The target is a VapC family toxin of a type II toxin-antitoxin system from Pseudomonadota.

Target sequence: MTEQAPALQLAISRLTWLEARVGPMKQKQAGLLQAYDGFFARPDLIWVELNRDVVELATAIRVRHGLRTPDALQAASCLQLGETHRFMTGDATFQRVAGLQVEYLN

Starting binder sequence: DKEKKKKELAKEIAKYFSQLNLFVIYKNADKKEIRKLYEEIAVDAIQRYLKVEDLDFSKEEIKKILEE

The two are predicted to dock like this:
């Protein structure tokens, strides 16, 4: 059985799994943590793993643009998707990364 | 007030969600379509949290709250 890929696909880094859960776990916000876990279980969500290629690209990004390691990993993860991507973020720091198509959310 | 508390909770979750870094893979989609997808994802996340708290809000109700 084959389905045609949708015009828009949602992807997320495994690092986002970690980052989203740290705060709620520290503050014992079980409801918020469960809501994130439900979101992460979406069948239409494409996961980008933190593999060697991502790490190598993140290293280059950190050297070239001075991003902190977590930010460089996020940028590298998104760039693995190819040129037809959009990086959705509320953090303006990402706008300086060459080749990253940033959609700034404020 | 119970209704005000729900509204503030929905906005707080939207704030946490906006701090996540999400990626969109697209083919010939414009900025409006990409932002609409993001809104739909944020509304879905908020609805899931509210349902965990035994608060059944429709996605349309949540969308209206966020527009305020």
């Amino acid at each position: 059985m084959t389905e045609q890929a949708p015009a828009l696909q949602l992807a997320i880094s495994r690092l986002t799994w970690l980052e989203a859960r740290v705060g709620p776990m520290k503050q014992k916000q079980a409801g918020l943590l469960q809501a994130y876990d439900g979101f992460f279980a979406r069948p239409d969500l494409i996961w980008v793993e933190l593999n060697r290629d991502v790490v190598e690209l993140a290293t280059a990004i950190r050297v070239r643009h001075g991003l902190r390691t977590p930010d460089a990993l996020q940028a590298a993860s998104c760039l693995q998707l190819g040129e037809t991507h959009r990086f959705m973020t509320g953090d303006a720091t990402f706008q300086r990364v060459a080749g990253l198509q940033v959609e700034y959310l404020n | 007030d119970k209704e005000k508390k729900k509204k503030e909770l929905a906005k707080e979750i939207a704030k946490y969600f906006s701090q996540l870094n999400l990626f969109v893979i697209y083919k010939n989609a414009d900025k409006k379509e990409i932002r609409k997808l993001y809104e739909e994802i944020a509304v879905d996340a908020i609805q899931r949290y509210l349902k965990v708290e035994d608060l059944d809000f429709s996605k349309e109700e949540i969308k209206k709250i966020l527009e305020e």

All structures and binding outcomes here were predicted by computation, not measured.

## Trial 1

The first edits were S18F, L22Q and I25S. Binder Ser18 only grazed target Gly90. On the binder's strand, Leu22 packed against target Leu10 and Ile12, and Ile25 against Gln9 and Leu81.

Here the edits lowered predicted binding, and the starting sequence remained the working design. The strand kept its backbone hydrogen bonds, but binder Gln22 lost target Ile12 and Ser25 lost its packing on Gln9. Polar side chains probably suited these largely nonpolar surroundings less well.

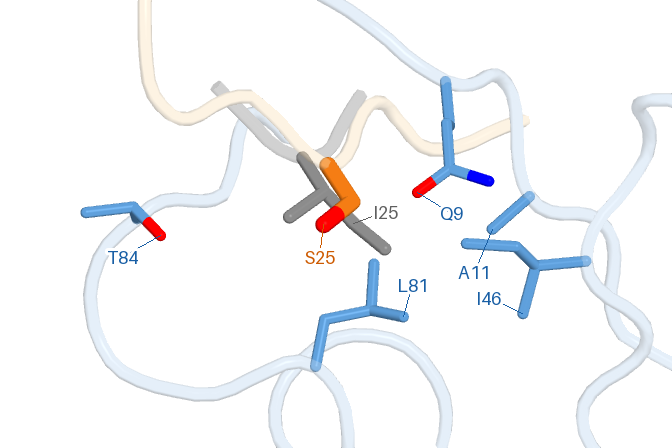
I25S near target Gln9 and Leu81, with the old side chain gray, the new one orange and target residues blue. Only one of the repeated predictions is pictured each time, with dashes for its possible hydrogen bonds; only those that persist from model to model count as bonds in the text.

## Trial 2

F23I and Y26F both altered the strand. Binder Phe23 lay among target Ala11, Ile12, Ser13, Val48, Ser77, Cys78, Leu81 and Phe87, while Tyr26 rested on Thr84, His85 and Arg86.

With these edits, the modelled association seemed to improve, and the variant became the working design. Binder Ile23 kept target Ala11, Cys78, Leu81 and Phe87; Phe26 gave up a hydrogen bond to Thr84 and gained Leu8. Isoleucine's preference for strands may have helped, though neither edit was tested alone.

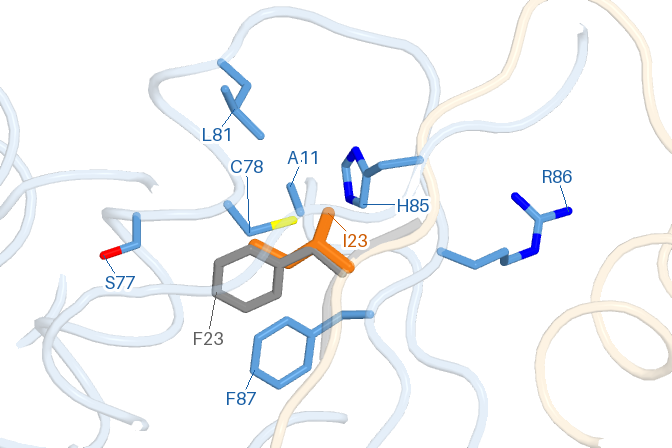
F23I among target Ala11, Cys78, Leu81 and Phe87.

## Trial 3

Next came V24I and R48K. Binder Val24 packed on target Leu8 and Met88, whereas Arg48, in the second helix, had no steady partner.

Against the working design, the predicted advantage went to the variant, which replaced it. Binder Ile24 kept target Met88 but not Leu8, and Lys48 made no lasting contact, so the edited side chains did not explain the gain. Elsewhere, binder Ser18 acquired a backbone hydrogen bond to target Gly90.

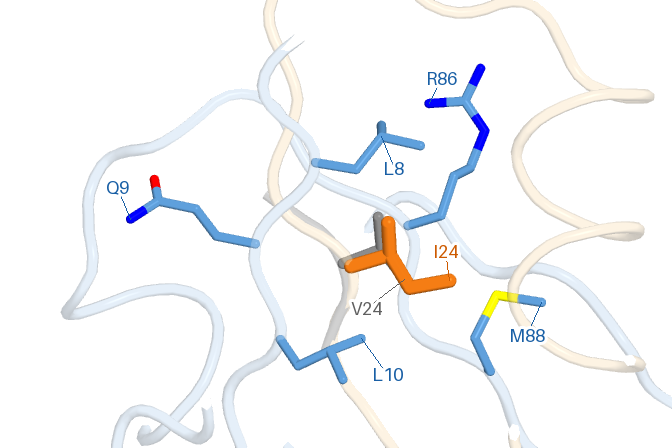
V24I beside target Leu8, Arg86 and Met88.

## Trial 4

This trial combined L20Y, I23R and L37K. Binder Leu20 packed on target Thr16, Tyr36, Phe39 and Phe40, Ile23 occupied the pocket by Cys78 and Phe87, and Leu37 touched Leu8.

Should the binder carry these edits, its affinity was predicted to fall sharply, so they were discarded. The pose shifted: binder Tyr20 lost steady contact, Arg23 formed a salt bridge with target Asp71, and Lys37 approached the like-charged Arg42. The cost of burying a charge at position 23 plausibly displaced the strand.

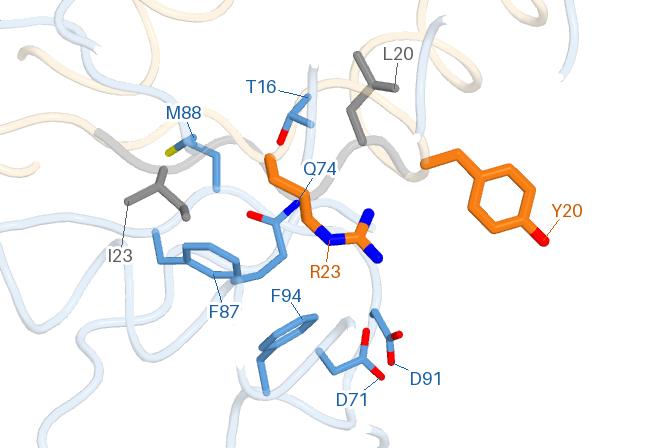
I23R and L20Y near target Thr16, Asp71 and Phe87, with the old binder laid onto the new pose.

## Trial 5

L22V and I25L exchanged aliphatic side chains. Binder Leu22 touched target Ile12 and Phe39, and Ile25 touched Gln9, Leu81 and Glu83.

If the binder took on both, its engagement was expected to be about the same, and the working design stood. Binder Val22 kept target Phe39, while Leu25 packed on Leu81 and His85. With the backbone pairing intact, both sites apparently tolerated modest changes of shape.

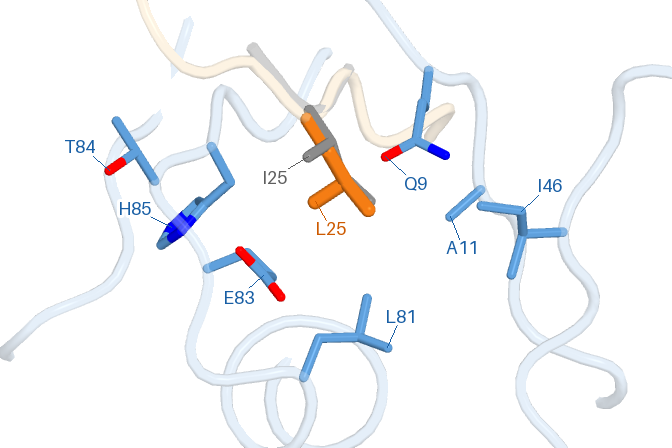
I25L near target Gln9, Leu81, Glu83 and His85.

## Trial 6

The edits were I23V and A29M. Binder Ile23 sat against target Ala11, Cys78, Leu81 and Phe87; Ala29, in a loop, barely reached Leu8.

Here predicted binding dropped steeply, and the pair was dropped. No reliable pose emerged, leaving no contacts to interpret. Valine may have underfilled the pocket, but methionine could also have disturbed the loop.

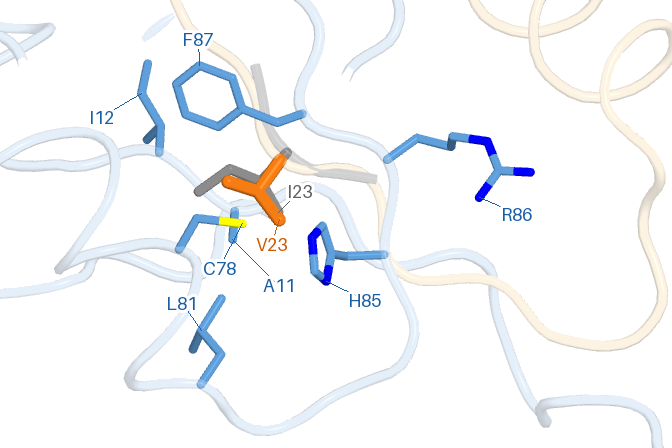
I23V by target Ala11, Cys78, Leu81 and Phe87.

## Trial 7

S18N, A45F and K48G changed both helices. Binder Ser18 bonded to the backbone of target Gly90 and touched Leu105. Neither Ala45 nor Lys48 had a steady partner.

With these edits, the computed association seemed to strengthen, and all were carried forward. Binder Asn18 kept serine's contacts and Gly48 made none, but Phe45 reached target Ala35, Tyr36 and Phe39. Covering this hydrophobic patch was the likeliest benefit, although it was not isolated.

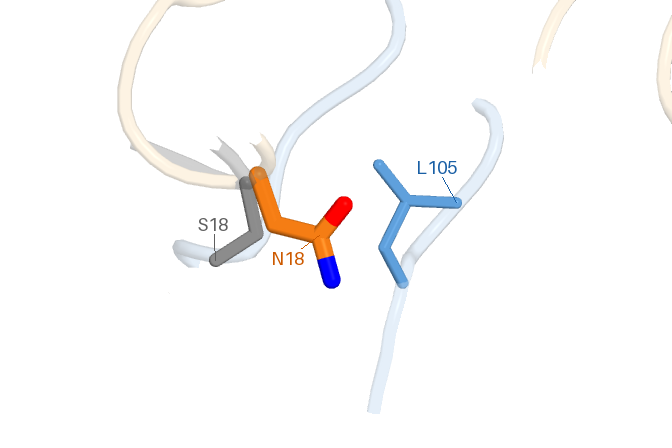
S18N beside target Leu105.

## Trial 8

This variant carried N21Q, I25L and L37F. Binder Asn21 hydrogen-bonded to target Thr89 and packed on Gln74 and Phe87. Ile25 touched target Gln9 and Glu83, and Leu37 touched Leu8.

Against the working design, the prediction was a tie, and nothing was adopted. Binder Gln21 kept the bond to target Thr89, and all the new side chains gained neighbors, but binder Asn18 lost its bond to target Gly90. Gains and losses may have cancelled.

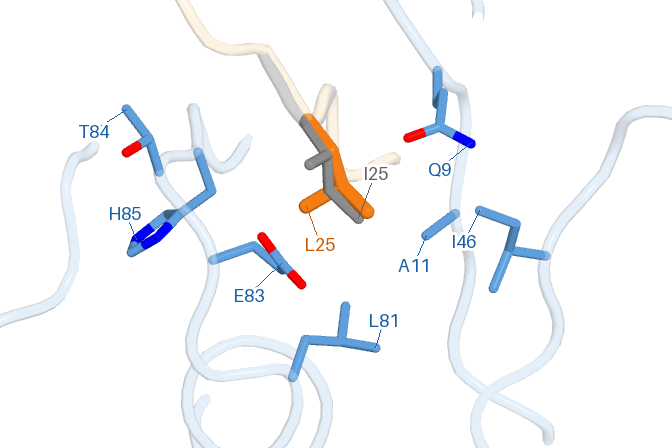
I25L near target Ala11, Leu81, Glu83 and His85.

## Trial 9

L22E was paired with F45M. Binder Leu22 packed on target Leu10, Ile12 and Phe39, and Phe45 on Ala35, Tyr36 and Phe39.

Should the binder carry this pair, its affinity was expected to fall greatly, so the working design stayed. The complex could not be modelled with confidence. A carboxylate among hydrophobic side chains was a likely cause, since it would shed water without finding a charged partner.

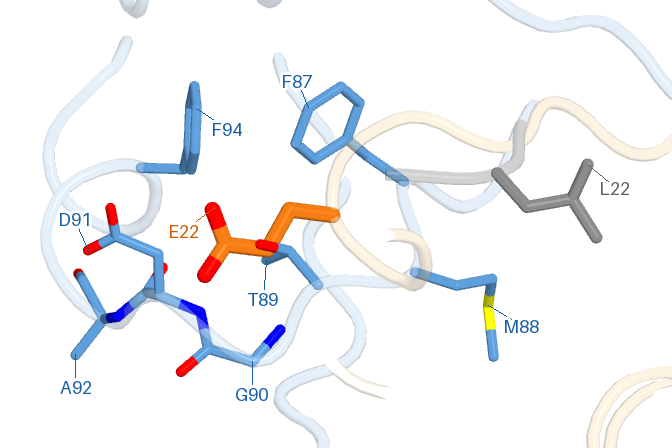
L22E near target Phe87, Met88 and Thr89, with the variant laid onto the earlier design's pose.

## Trial 10

The next edits were N28G and K31R. Binder Asn28 touched target Pro6, and Lys31 formed a salt bridge with Glu103.

If the binder took on these edits, its predicted engagement was preserved, and the working design was retained. Binder Gly28 lost its contact, while Arg31 kept the salt bridge. Either positive side chain seemed adequate opposite target Glu103.

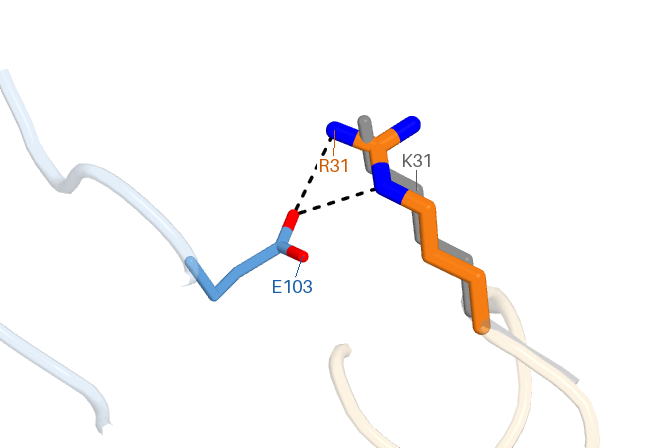
K31R opposite target Glu103.

## Trial 11

E33R, R35Y and F45P all fell in the second helix. Binder Glu33 had no steady partner, Arg35 bonded to target Glu103 and the backbone of Tyr104, and Phe45 covered the patch around Tyr36.

Here the edits greatly lowered predicted binding and were rejected. No dependable pose was found. Proline, lacking a backbone amide hydrogen, probably disrupted the helix, and tyrosine could not replace arginine's charge.

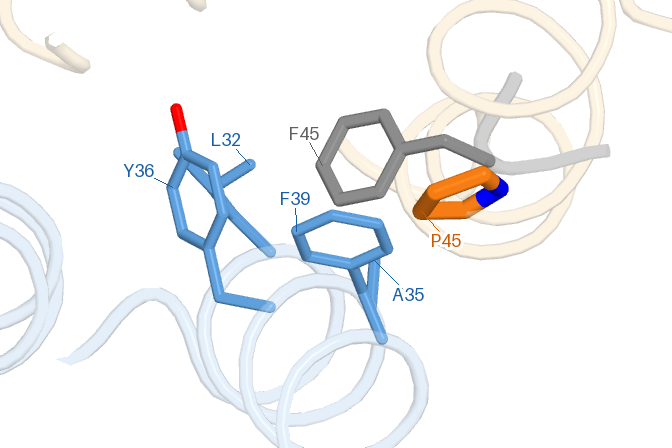
F45P near target Leu32, Ala35, Tyr36 and Phe39.

## Trial 12

F45M was now combined with Y49W. Binder Phe45 touched target Ala35, Tyr36 and Phe39, and Tyr49 lay on Gly31, Leu32 and Ala35.

With these edits, the modelled association seemed to deteriorate, and neither was kept. Both positions retained their partners, and binder Trp49 added a hydrogen bond to the backbone of target Gly31, so the contacts did not explain the decline. That Met45 allowed a pose here pointed toward L22E as the main problem in trial 9.

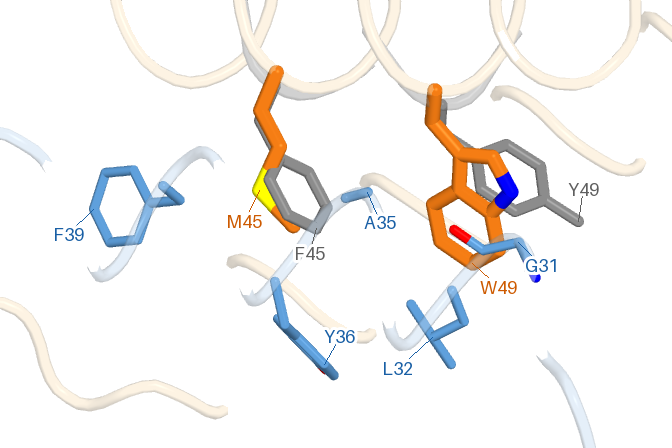
Y49W and F45M along target Gly31, Leu32, Ala35, Tyr36 and Phe39.

## Trial 13

This trial introduced L22I, F26L and L37F. Binder Leu22 touched target Leu10, Ile12 and Phe39; Phe26 touched Leu8 and Thr84 through Arg86; and Leu37 touched Leu8.

In predicted binding, variant and working design were level, so the latter stayed. Binder Ile22 kept only target Phe39 as a packing partner, Leu26 lost Arg86, and Phe37 added Gln9. Preserving hydrophobic character and strand pairing apparently sufficed.

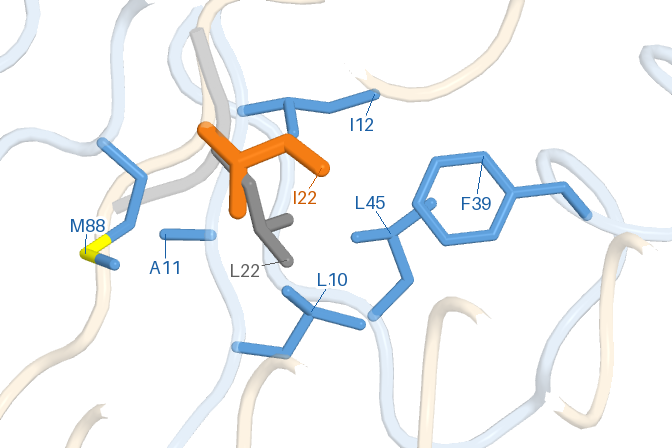
L22I near target Leu10, Ile12, Phe39 and Met88.

## Trial 14

The edits were Q19L and L22F. Binder Gln19 had no steady contact, while Leu22 lay against target Leu10, Ile12 and Phe39.

Should the binder carry both, its affinity was predicted to fall, and they were set aside. Binder Leu19 found no partner, and Phe22 traded target Phe39 for packing on Met88. Nearby, binder Asn18 and Leu20 lost backbone hydrogen bonds. The ring may have been too bulky, though Asn18 and Leu20 had lost those bonds harmlessly in trial 13.

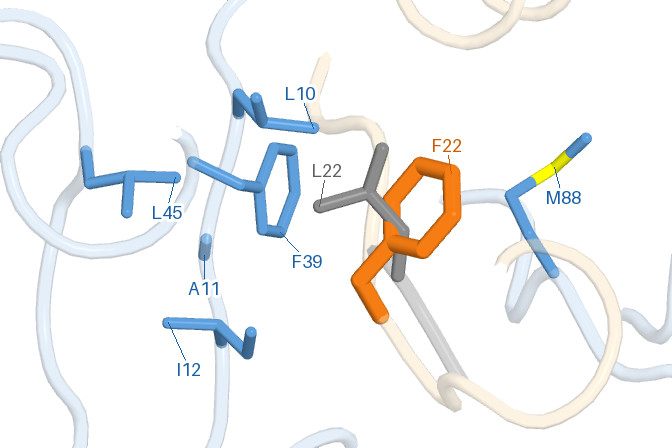
L22F near target Leu10, Ile12, Phe39 and Met88.

## Trial 15

L22V and I25L returned, joined by V52F. Binder Leu22 touched target Leu10, Ile12 and Phe39; Ile25 touched Gln9 and Glu83; and Val52 touched Gln34.

If the binder took on these edits, its engagement was expected to be enhanced, and this became the working design. Binder Val22 kept target Phe39, Leu25 packed on Leu81, Glu83 and His85, and Phe52 spread over Ala30, Gly31 and Gln34. The strand edits had been neutral in trial 5, suggesting that the new ring helped, although the background had since changed.

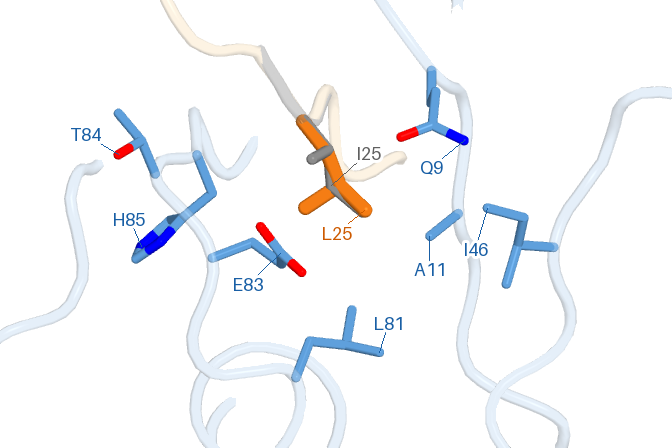
I25L beside target Leu81, Glu83 and His85.

## Trial 16

A10S, N21Q and A29K came next. Binder Ala10 had no steady partner, Asn21 bonded to target Thr89 amid Gln74, Phe87 and Phe94, and Ala29 grazed Leu8.

Here the edits lowered predicted binding and were not adopted. Binder Ser10 made no steady contact, Gln21 lost target Gln74, and Lys29 packed on Leu8. Because N21Q had been tolerated in trial 8, the other edits may have mattered more, perhaps through serine weakening the first helix.

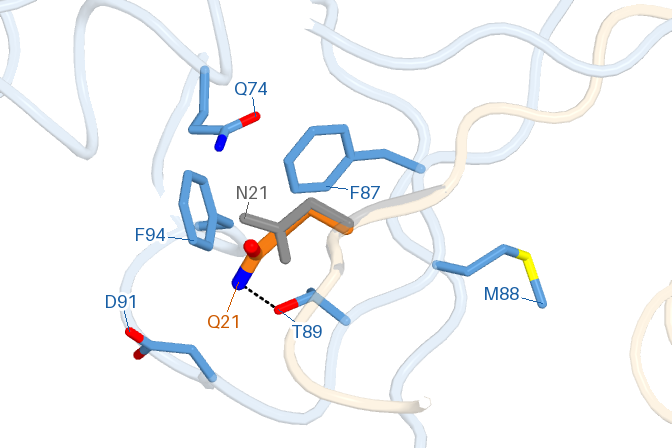
N21Q among target Gln74, Phe87, Thr89 and Phe94.

## Trial 17

This variant carried N18D, V22L and F45Y. Binder Asn18 bonded to the backbone of target Gly90 and touched Leu105, Val22 touched Phe39, and Phe45 touched Leu32, Ala35 and Tyr36.

With these edits, the modelled association seemed to deteriorate markedly, and the working design stood. Binder Asp18 lost the bond to target Gly90, Leu22 added Leu10, and Tyr45 traded Leu32 for Phe39. Binder Asn21 also lost target Gln74 and Phe94. Leucine had served well at position 22, so the new charge or the hydroxyl in a hydrophobic patch was the likelier cause.

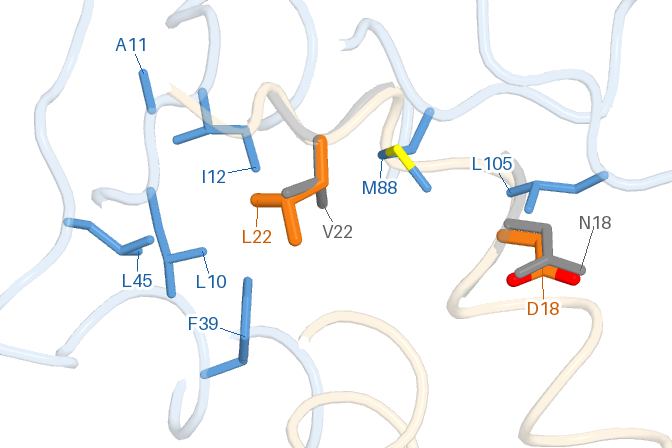
V22L and N18D near target Leu10, Phe39, Met88 and Leu105.

## What the predictions favor

The best design came from trial 15 and carried S18N, L22V, F23I, V24I, I25L, Y26F, A45F, K48G and V52F. Its interface was confidently modelled, and its predicted binding far exceeded that of the start.

Final binder sequence: DKEKKKKELAKEIAKYFNQLNVIILFKNADKKEIRKLYEEIAVDFIQGYLKFEDLDFSKEEIKKILEE

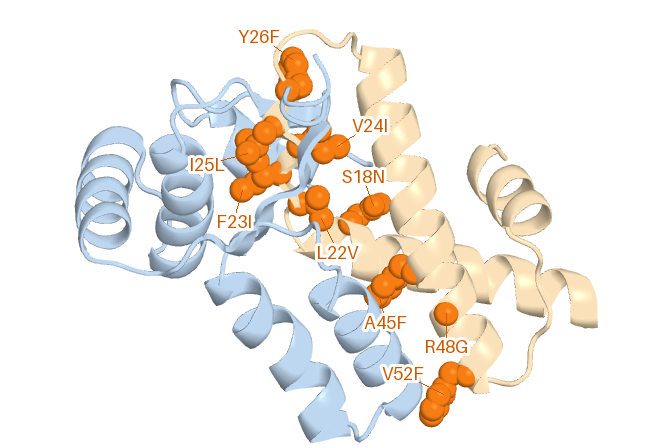
The final complex, with the target pale blue, the binder pale orange and side chains that differ from the start as orange spheres.

The predictions favor a hydrophobic binder strand at positions 22 to 26, pairing with target Gln9 and Ala11 on one side and Thr84, Arg86 and Met88 on the other. Position 22 suits valine, leucine or isoleucine, and position 23 suits isoleucine, packed against target Cys78 and Phe87. Aliphatic residues at 24 and 25 and phenylalanine at 26 complete the strand.

Around it, the favored binder has Leu20 against target Tyr36, Phe39 and Phe40, an amide at 21 for target Thr89, and positive charges at 31 and 35 for target Glu103. Aromatic rings at binder positions 45, 49 and 52 cover the target helix from Ala30 to Tyr36.

Though drawn from combined edits, the predictions argue against charge at binder positions 18, 22 and 23, a polar or aromatic residue at 22, a smaller side chain at 23, and methionine, tyrosine or proline in place of Phe45.